The target was a DUF302 domain-containing protein from Halomonadaceae.

Target sequence: MRFLHLLAVATVGGLLSQPALAERDNGIEHLTSDTDFTTVVRQLNEALDDNGLNLMATVNHGQNAANNDLELAPTMTFIFGNPKAGTPMMQCQGSVALDLPQKMVVRETDEGVRLEWNDPHYLAERHGLESCDLPLDNIAGVLNDVAERAAK

Starting minibinder sequence: MTAGEALDQWISTGNQIIAYLQLIQYILNDTGNIEDLEQAIKDLKETIEKFERKKEEFIEAARAQ

The two are predicted to dock like this:
């Protein structure tokens, strides 16, 4: 047993109480649902449709791991969008296509089924979109509505 | 609606069919719960019906152009 790991555990307690974690903005929005993984996935499919969003792909990360004899908690990524929202962003800065279309992860955690997505304001900062008149608050609102409906 | 918009919606329902198949794959590999499978198959059937409706909407929009 390497005692070096025990010293790292002692410093973790200090990190949990430090403002440095509160100062980091990694642009990940999230919600946790107390319904099961199957229900959240069904409700996400319905919420995308109800909000006029086109589903472009899904990736079953959990199955991909299992097919390769690897363990991963249930994890699916939904890739979806609306060209009317995404095209003006890419016209402003072409590099944002790296992070578009928008996507939402559904994954099981010890705290429940978690939904995660990118904050459009974070993407705007990353790609330098501030000089363009983009409806970022509206886009963020639609993503929040989709997540809330999927989590119910 | 333009034919392009109708085609996008038709493609979207195709991707929803794939999503329900991936959900069925998950259920089989995790719990195999029969009630969850029956519900996912029901949702898949409804989505296939929607896919056929979106196909017809595309044909209608394309003929109008």
């Amino acid at each position: 047993m390497r005692f070096l790991h025990l010293l790292a555990v002692a410093t973790v307690g200090g990190l949990l109480s430090q403002p440095a974690l509160a100062e980091r903005d990694n642009g990940i929005e999230h919600l946790t649902s107390d319904t099961d993984f199957t229900t959240v996935v069904r409700q996400l499919n319905e919420a995308l449709d109800d909000n006029g969003l086109n589903l472009m792909a899904t990736v079953n990360h959990g199955q991909n791991a299992a097919n390769n004899d690897l363990e991963l908690a249930p994890t699916m990524t939904f890739i979806f969008g609306n060209p009317k929202a995404g095209t003006p962003m890419m016209q402003c800065q072409g590099s944002v296509a790296l992070d578009l279309p928008q996507k939402m992860v559904v994954r099981e955690t010890d705290e429940g089924v978690r939904l995660e997505w990118n904050d459009p304001h974070y993407l705007a900062e990353r790609h330098g979109l501030e000089s363009c008149d983009l409806p970022l608050d509206n886009i963020a609102g639609v993503l929040n509505d989709v997540a809330e409906r999927a989590a119910k | 609606m333009t034919a392009g918009e109708a085609l996008d919606q038709w493609i979207s329902t195709g991707n929803q069919i794939i999503a329900y198949l991936q959900l069925i794959q998950y259920i089989l590999n995790d719990t195999g719960n029969i009630e969850d499978l029956e519900q996912a198959i029901k949702d898949l059937k409804e989505t296939i019906e929607k896919f056929e409706r979106k196909k017809e909407e595309f044909i209608e929009a394309a003929r109008a152009q």

Every structure and binding outcome that follows came from computational prediction, and none was measured.

## Round 1

We began with the binder mutations Asp8Leu, Gln39Val and Asp43Glu. Asp8 grazed target Asn54 and Pro83, Gln39 rested on target Arg42, and Asp43 formed a salt bridge with that arginine, near the target's like-charged Glu46.

Predicted affinity stayed about the same, so the starting design remained the current lead. Leu8 settled more fully against its neighbours, while Val39 and Glu43 reproduced the old contacts. The added packing apparently brought little.

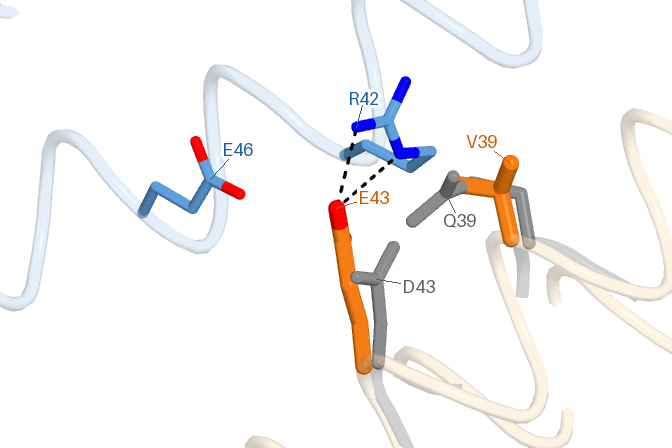
Asp43Glu and Gln39Val beside target Arg42 and Glu46, with old side chains gray, new ones orange and target residues blue. Only one of the repeated predictions is pictured each time, with dashes for its possible hydrogen bonds; the description keeps to bonds found in a majority of the models.

## Round 2

Next came Ala19Ser and Tyr26Phe. Ala19 touched target Phe78, and Tyr26 lay against target Phe37 and Pro74.

The computed effect on binding was roughly neutral, and neither mutation was kept. Ser19 hydrogen-bonded to target Asn45 and touched Thr58 and Phe78. Phe26 retained both of the tyrosine's partners, suggesting that the hydroxyl was dispensable here.

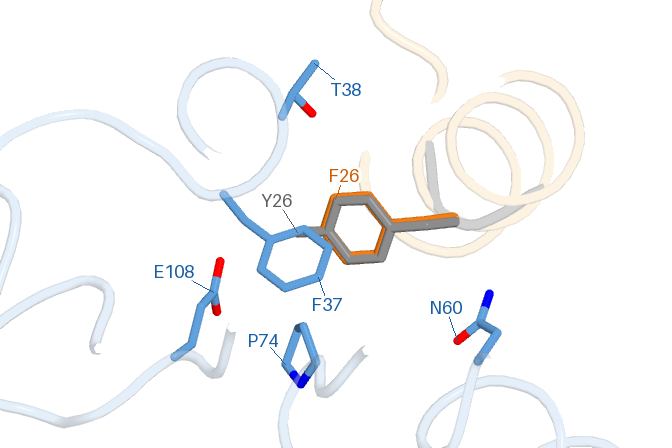
Tyr26Phe among target Phe37, Pro74 and Glu108.

## Round 3

Ala19His replaced the small side chain beside target Phe78, while Lys50Arg changed a residue salt-bridged to target Asp49.

The binder was predicted to hold the target less avidly, and the current lead stood. Its placement was too uncertain to read contacts from, leaving the cause unresolved.

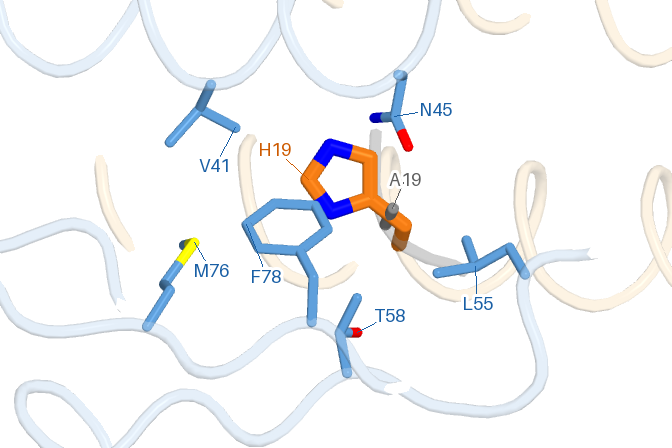
Ala19His among target Val41, Asn45, Leu55 and Phe78.

## Round 4

This round combined Glu5Arg, Gln16Ile and Leu23Tyr. Glu5 formed a salt bridge with target Lys84, Gln16 touched target Leu55, and Leu23 sat against target Thr38 and Val41.

Predicted affinity went down, and all three were dropped. No reliable bound arrangement emerged. Arginine facing lysine could have been repulsive, or tyrosine too bulky, but these remained guesses.

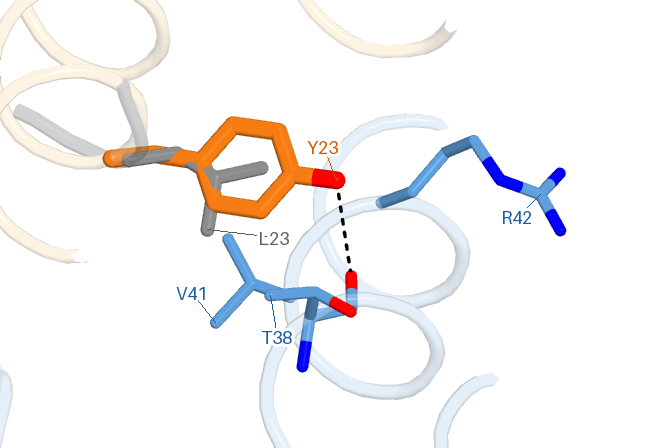
Leu23Tyr beside target Thr38, Val41 and Arg42.

## Round 5

Then came Ala19Phe and Gln25Leu, both on the binder's first helix. Ala19 offered a methyl group to target Phe78, and Gln25 leaned on target Gln63.

The modelled effect on binding was a large improvement, and this variant became the current lead. Phe19 reached target Val41, Arg42 and Asn45 on a helix, and Thr58 and Phe78 on the strands. Leu25 kept the contact with Gln63. The ring plausibly filled space that alanine had left empty, although the leucine could have shared the credit.

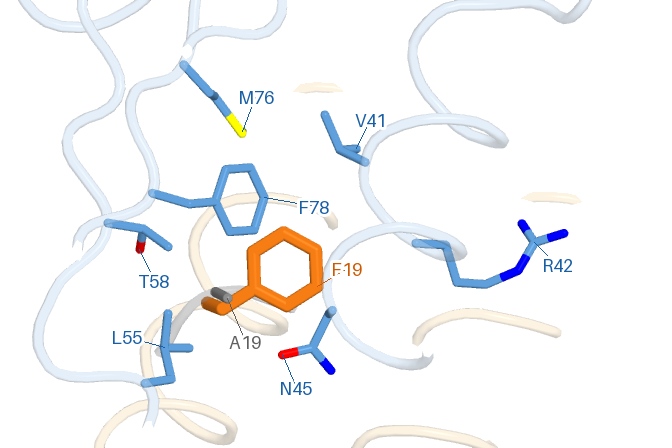
Ala19Phe among target Val41, Arg42, Asn45, Thr58 and Phe78.

## Round 6

Asn15Leu came with Phe19Leu. Asn15 hydrogen-bonded to the backbone of target Leu55 and Met56, while Phe19 spanned the target's helix and strands.

With these, the binder was expected to bind far less avidly, and the current lead was retained. Leu15 still touched both residues, but its side chain could not hydrogen-bond. Leu19 kept target Val41, Asn45 and Phe78 but lost Arg42 and Thr58. Either the missing bonds or the shorter reach could have been responsible.

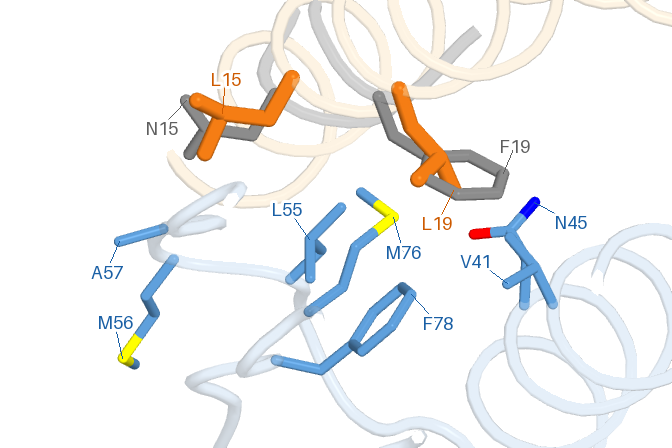
Phe19Leu and Asn15Leu near target Val41, Leu55, Met56 and Phe78.

## Round 7

Here we had Gln9Glu, Asp30Asn and Lys42Glu. Gln9 only brushed target Asn54, and the binder's Asp30 and Lys42 made no lasting contact with the target.

Predicted affinity went up, and all three entered the current lead. The contacts did not explain why: the new residues gained no partners, and binder Gln22 lost a hydrogen bond to target Thr58.

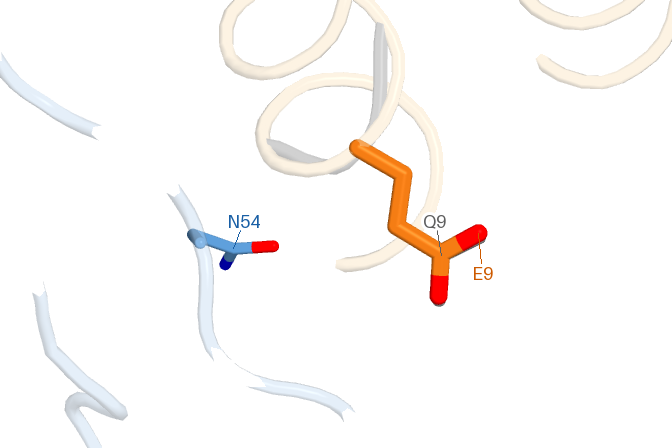
Gln9Glu beside target Asn54.

## Round 8

Glu9Gln reversed a mutation at the edge of target Asn54. Alongside it, Asp36Gln changed a second-helix residue that touched target Thr38 and lay near the target's own Asp36.

Judged against the current lead, the predicted effect was about neutral, so neither was adopted. Gln36 replaced the like-charge pairing with a hydrogen bond and still touched Thr38. Perhaps that repulsion mattered little, or the two mutations offset each other.

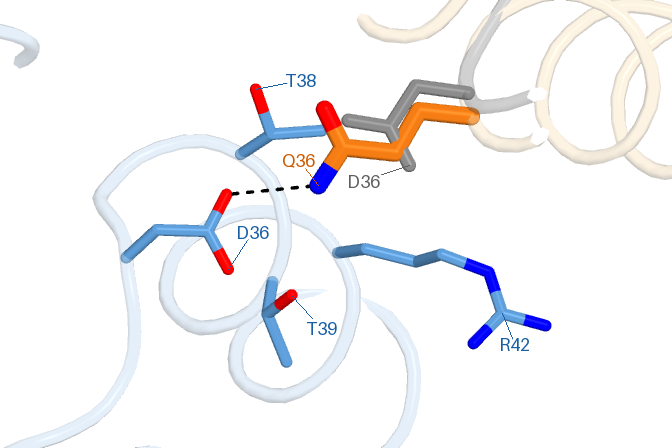
Binder Asp36Gln near target Asp36, Thr38 and Arg42.

## Round 9

The next pair was Ser12Thr and Tyr26Glu. Ser12 touched target Asn54 and hydrogen-bonded to the backbone of Leu55, while Tyr26 covered target Phe37 and Pro74.

In the model, the binder held on far less avidly, and both were discarded. Thr12 lost the backbone bond, and Glu26 lost Pro74. A carboxylate probably suited that nonpolar patch poorly, though the threonine's share was not isolated.

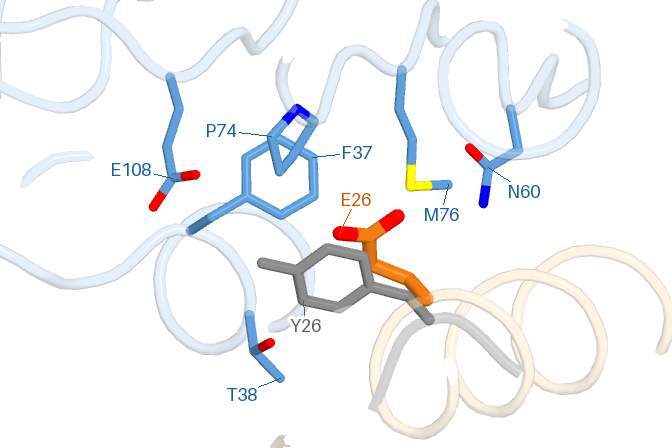
Tyr26Glu among target Phe37, Pro74, Met76 and Glu108.

## Round 10

On the binder's second helix came Asp36Glu and Lys50Arg. Binder Asp36 sat against target Thr38 and near target Asp36, while Lys50 paired with target Asp49.

Computed affinity fell, leaving the current lead unchanged. Glu36 preserved the like-charge pairing, and Arg50 made only glancing contact with Asp49. Losing that salt bridge was a plausible cause, since keeping a charge does not guarantee keeping its geometry.

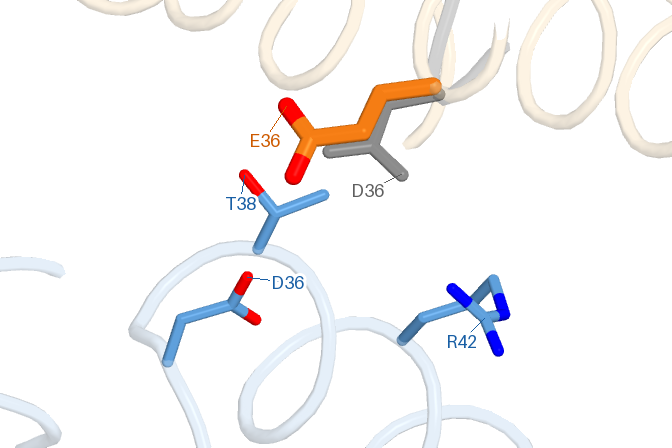
Binder Asp36Glu beside target Asp36, Thr38 and Arg42.

## Round 11

Asp8Asn, Leu23His and Tyr26Trp arrived together. Asp8 skimmed target Asn54 and Pro83, Leu23 rested on target Thr38, and Tyr26 met target Phe37 and Pro74.

The predicted effect on binding was a large reduction, and none was kept. His23 hydrogen-bonded to the backbone of Thr38, and Trp26 added Thr38 to the tyrosine's partners. Nearby, however, binder Gln22 lost its packing and backbone bond with target Thr58, gaining a side-chain bond instead, and binder Leu25 left target Gln63. The new rings may have disturbed how the helix sat.

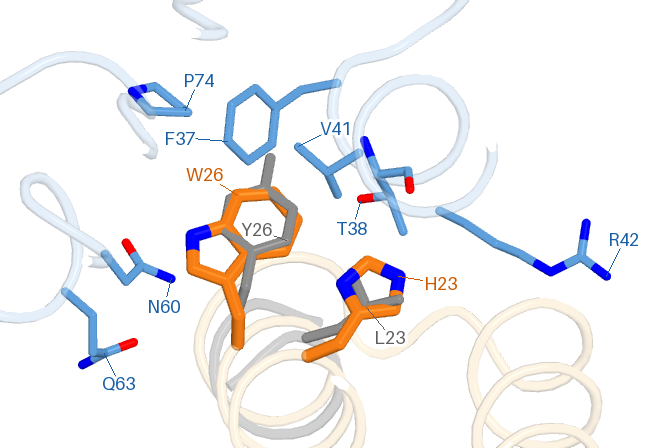
Tyr26Trp and Leu23His among target Phe37, Thr38, Gln63 and Pro74.

## Round 12

Glu5Asp shortened the residue salt-bridged to target Lys84. Asn15Leu revisited the residue bonded to the backbone of target Leu55 and Met56.

This binder was predicted to bind far less avidly, so the current lead stayed. Asp5 had no stable partner, and Leu15 kept the packing without the hydrogen bonds. Both variants carrying Asn15Leu had now fared much worse, suggesting that this strand's backbone needed a polar partner, although the lost salt bridge complicated the reading.

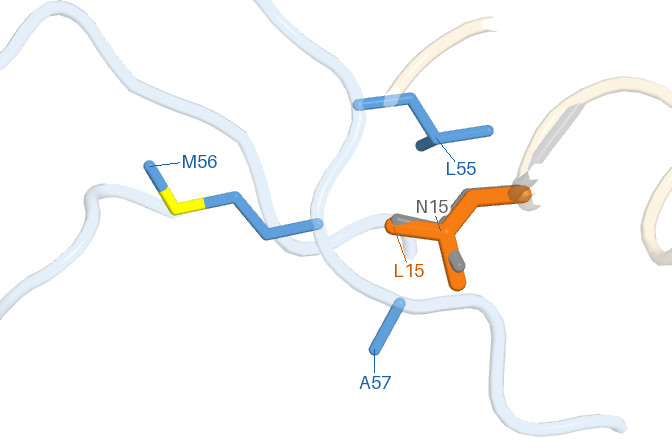
Asn15Leu alongside target Leu55, Met56 and Ala57.

## Round 13

We then came to Phe19Asn and Leu23Phe. Phe19 contacted target Val41, Arg42, Asn45 and Phe78, and Leu23, one helical turn along, touched target Thr38.

Predicted affinity dropped sharply, and the pair was set aside. There was no dependable bound structure to inspect. Presumably a ring at position 23 could not replace the one at 19, or caused crowding of its own.

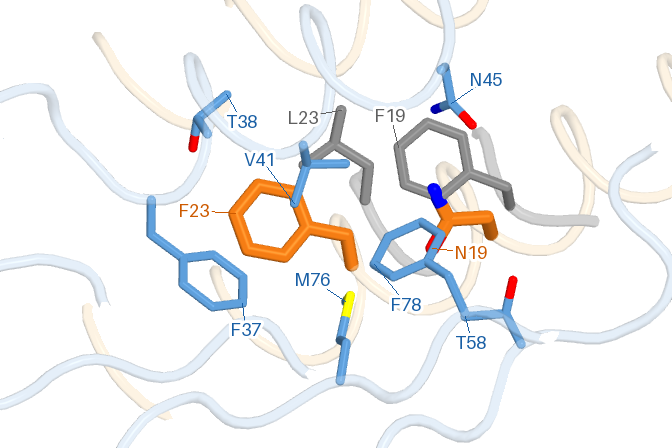
Phe19Asn and Leu23Phe near target Thr38, Val41, Asn45 and Phe78.

## Round 14

This round brought Glu9Gln, Tyr26Gln and Asn30Lys. Glu9 lightly touched target Asn54, Tyr26 lay on target Phe37 and Pro74, and Asn30 had no persistent partner.

The computed effect was a reduction in binding, and the current lead held. Gln26 kept Phe37 and hydrogen-bonded to target Asn60, but lost Pro74. The other two gained no contacts. As with glutamate, a flexible polar side chain seemed a poor substitute for the ring.

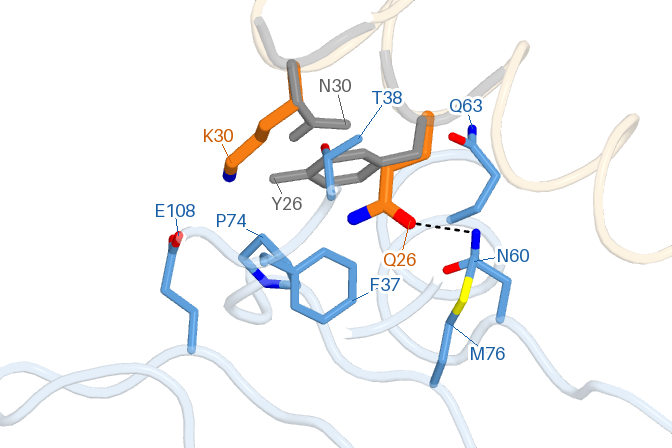
Tyr26Gln and Asn30Lys with target Phe37, Asn60 and Pro74.

## Round 15

Next were Asp8Ala, Phe19Glu and Tyr20His. Asp8 grazed target Asn54 and Pro83, Phe19 sat among target Val41, Arg42, Asn45 and Phe78, and Tyr20 hydrogen-bonded to that same Asn45.

The binder was expected to hold the target far less avidly, and nothing was carried forward. Glu19 bonded to Asn45 and touched target Leu55, Thr58 and Phe78, while His20 scarcely reached Asn45 and Ala8 only brushed Asn54. Placing a charge among largely nonpolar neighbours was probably costly, and losing the tyrosine's bond may have added to that.

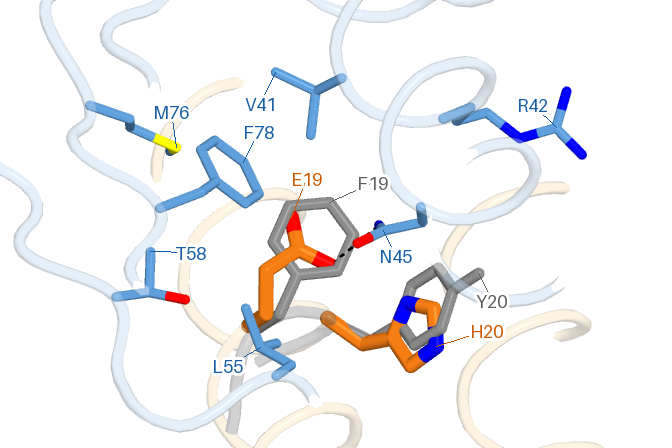
Phe19Glu and Tyr20His among target Val41, Asn45, Leu55 and Phe78.

## Round 16

Trp10Leu, Ser12Gln and Thr13Ala clustered early in the first helix. Only Ser12 engaged the target consistently, touching Asn54 and bonding to the backbone of Leu55.

Predicted affinity rose, and this became the current lead. Gln12 kept Asn54 but gave up the backbone bond. Further along the binder, Gln16 and Gln22 gained hydrogen bonds to target Asn45 and Asn60, respectively, and Phe19 reached target Leu55. A small resettling of the helix may have helped, though no single mutation could be credited. Binder Glu5 also lost its salt bridge, which pointed toward Asn15Leu as the likelier problem in round 12.

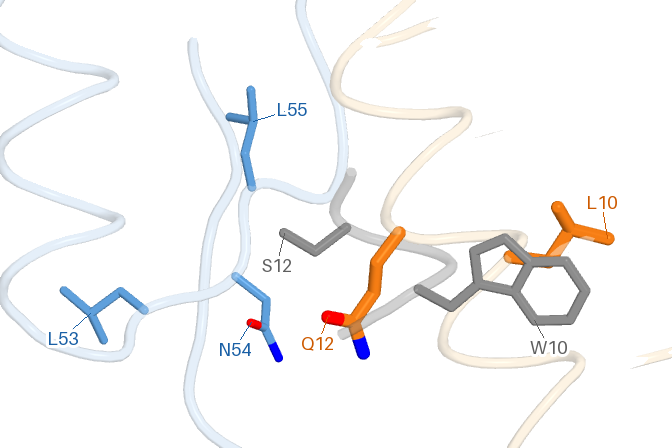
Ser12Gln and Trp10Leu with target Leu53, Asn54 and Leu55.

## Round 17

Gln12Asn shortened the side chain against target Asn54, and Leu25Gln restored the original residue against target Gln63.

Judged against the current lead, the modelled effect on binding was a large reduction, and neither was kept. Both residues retained their partners, but binder Gln22 traded its bond to target Asn60 for one to the Thr58 backbone, and binder Tyr26 lost target Met76 and Glu108. The cost may therefore have been indirect, and Leu25 may have mattered more in round 5 than its contacts suggested.

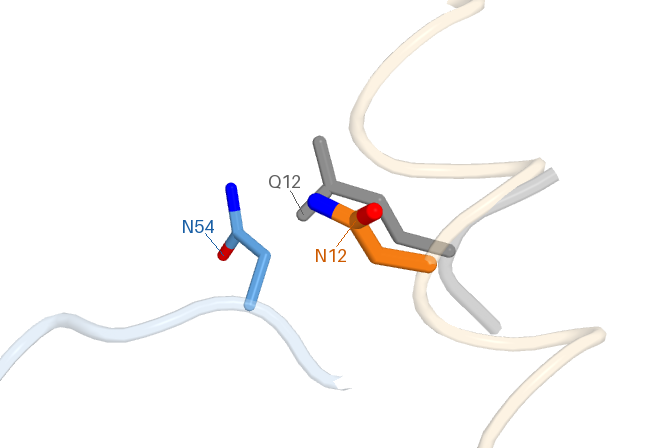
Gln12Asn beside target Asn54.

## What the predictions favored

The best design came from round 16 and was predicted to bind far better than the start, with a confidently modelled interface. It carried Gln9Glu, Trp10Leu, Ser12Gln, Thr13Ala, Ala19Phe, Gln25Leu, Asp30Asn and Lys42Glu.

Final sequence: MTAGEALDELIQAGNQIIFYLQLILYILNNTGNIEDLEQAIEDLKETIEKFERKKEEFIEAARAQ

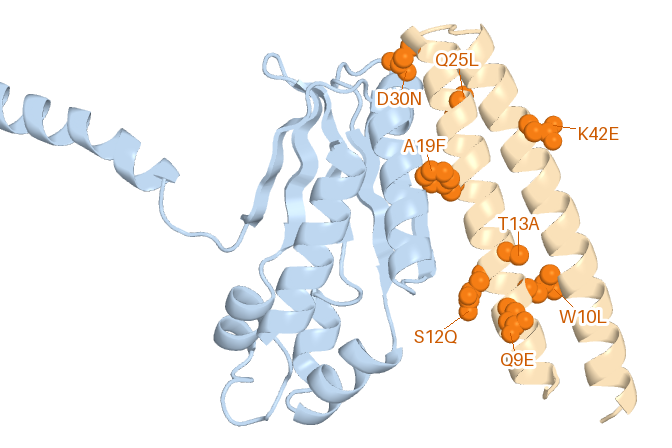
The whole final complex, with the target pale blue, the binder pale orange and side chains differing from the start as orange spheres.

Because mutations always came in groups, each preference remained an inference. The predictions favored an interface carried by the binder's first helix, with phenylalanine at position 19 against target Val41, Asn45, Leu55 and Phe78. They favored asparagine at 15 to bond with the target's strand backbone, and tyrosine or phenylalanine at 26 over target Phe37 and Pro74.

Around those anchors, they favored leucines at 23 and 25 and glutamine at 12. Binder Gln16, Tyr20 and Gln22 supplied hydrogen bonds to target Asn45 and Asn60, and an acidic residue at 43 paired with target Arg42.

The predictions argued against leucine at 15, and against trading Phe19 for a smaller or polar residue. They also disfavored rings at 23, glutamate or glutamine at 26, and arginine at 50. Above all, a new hydrogen bond did not appear to repay the loss of a well-seated aromatic ring.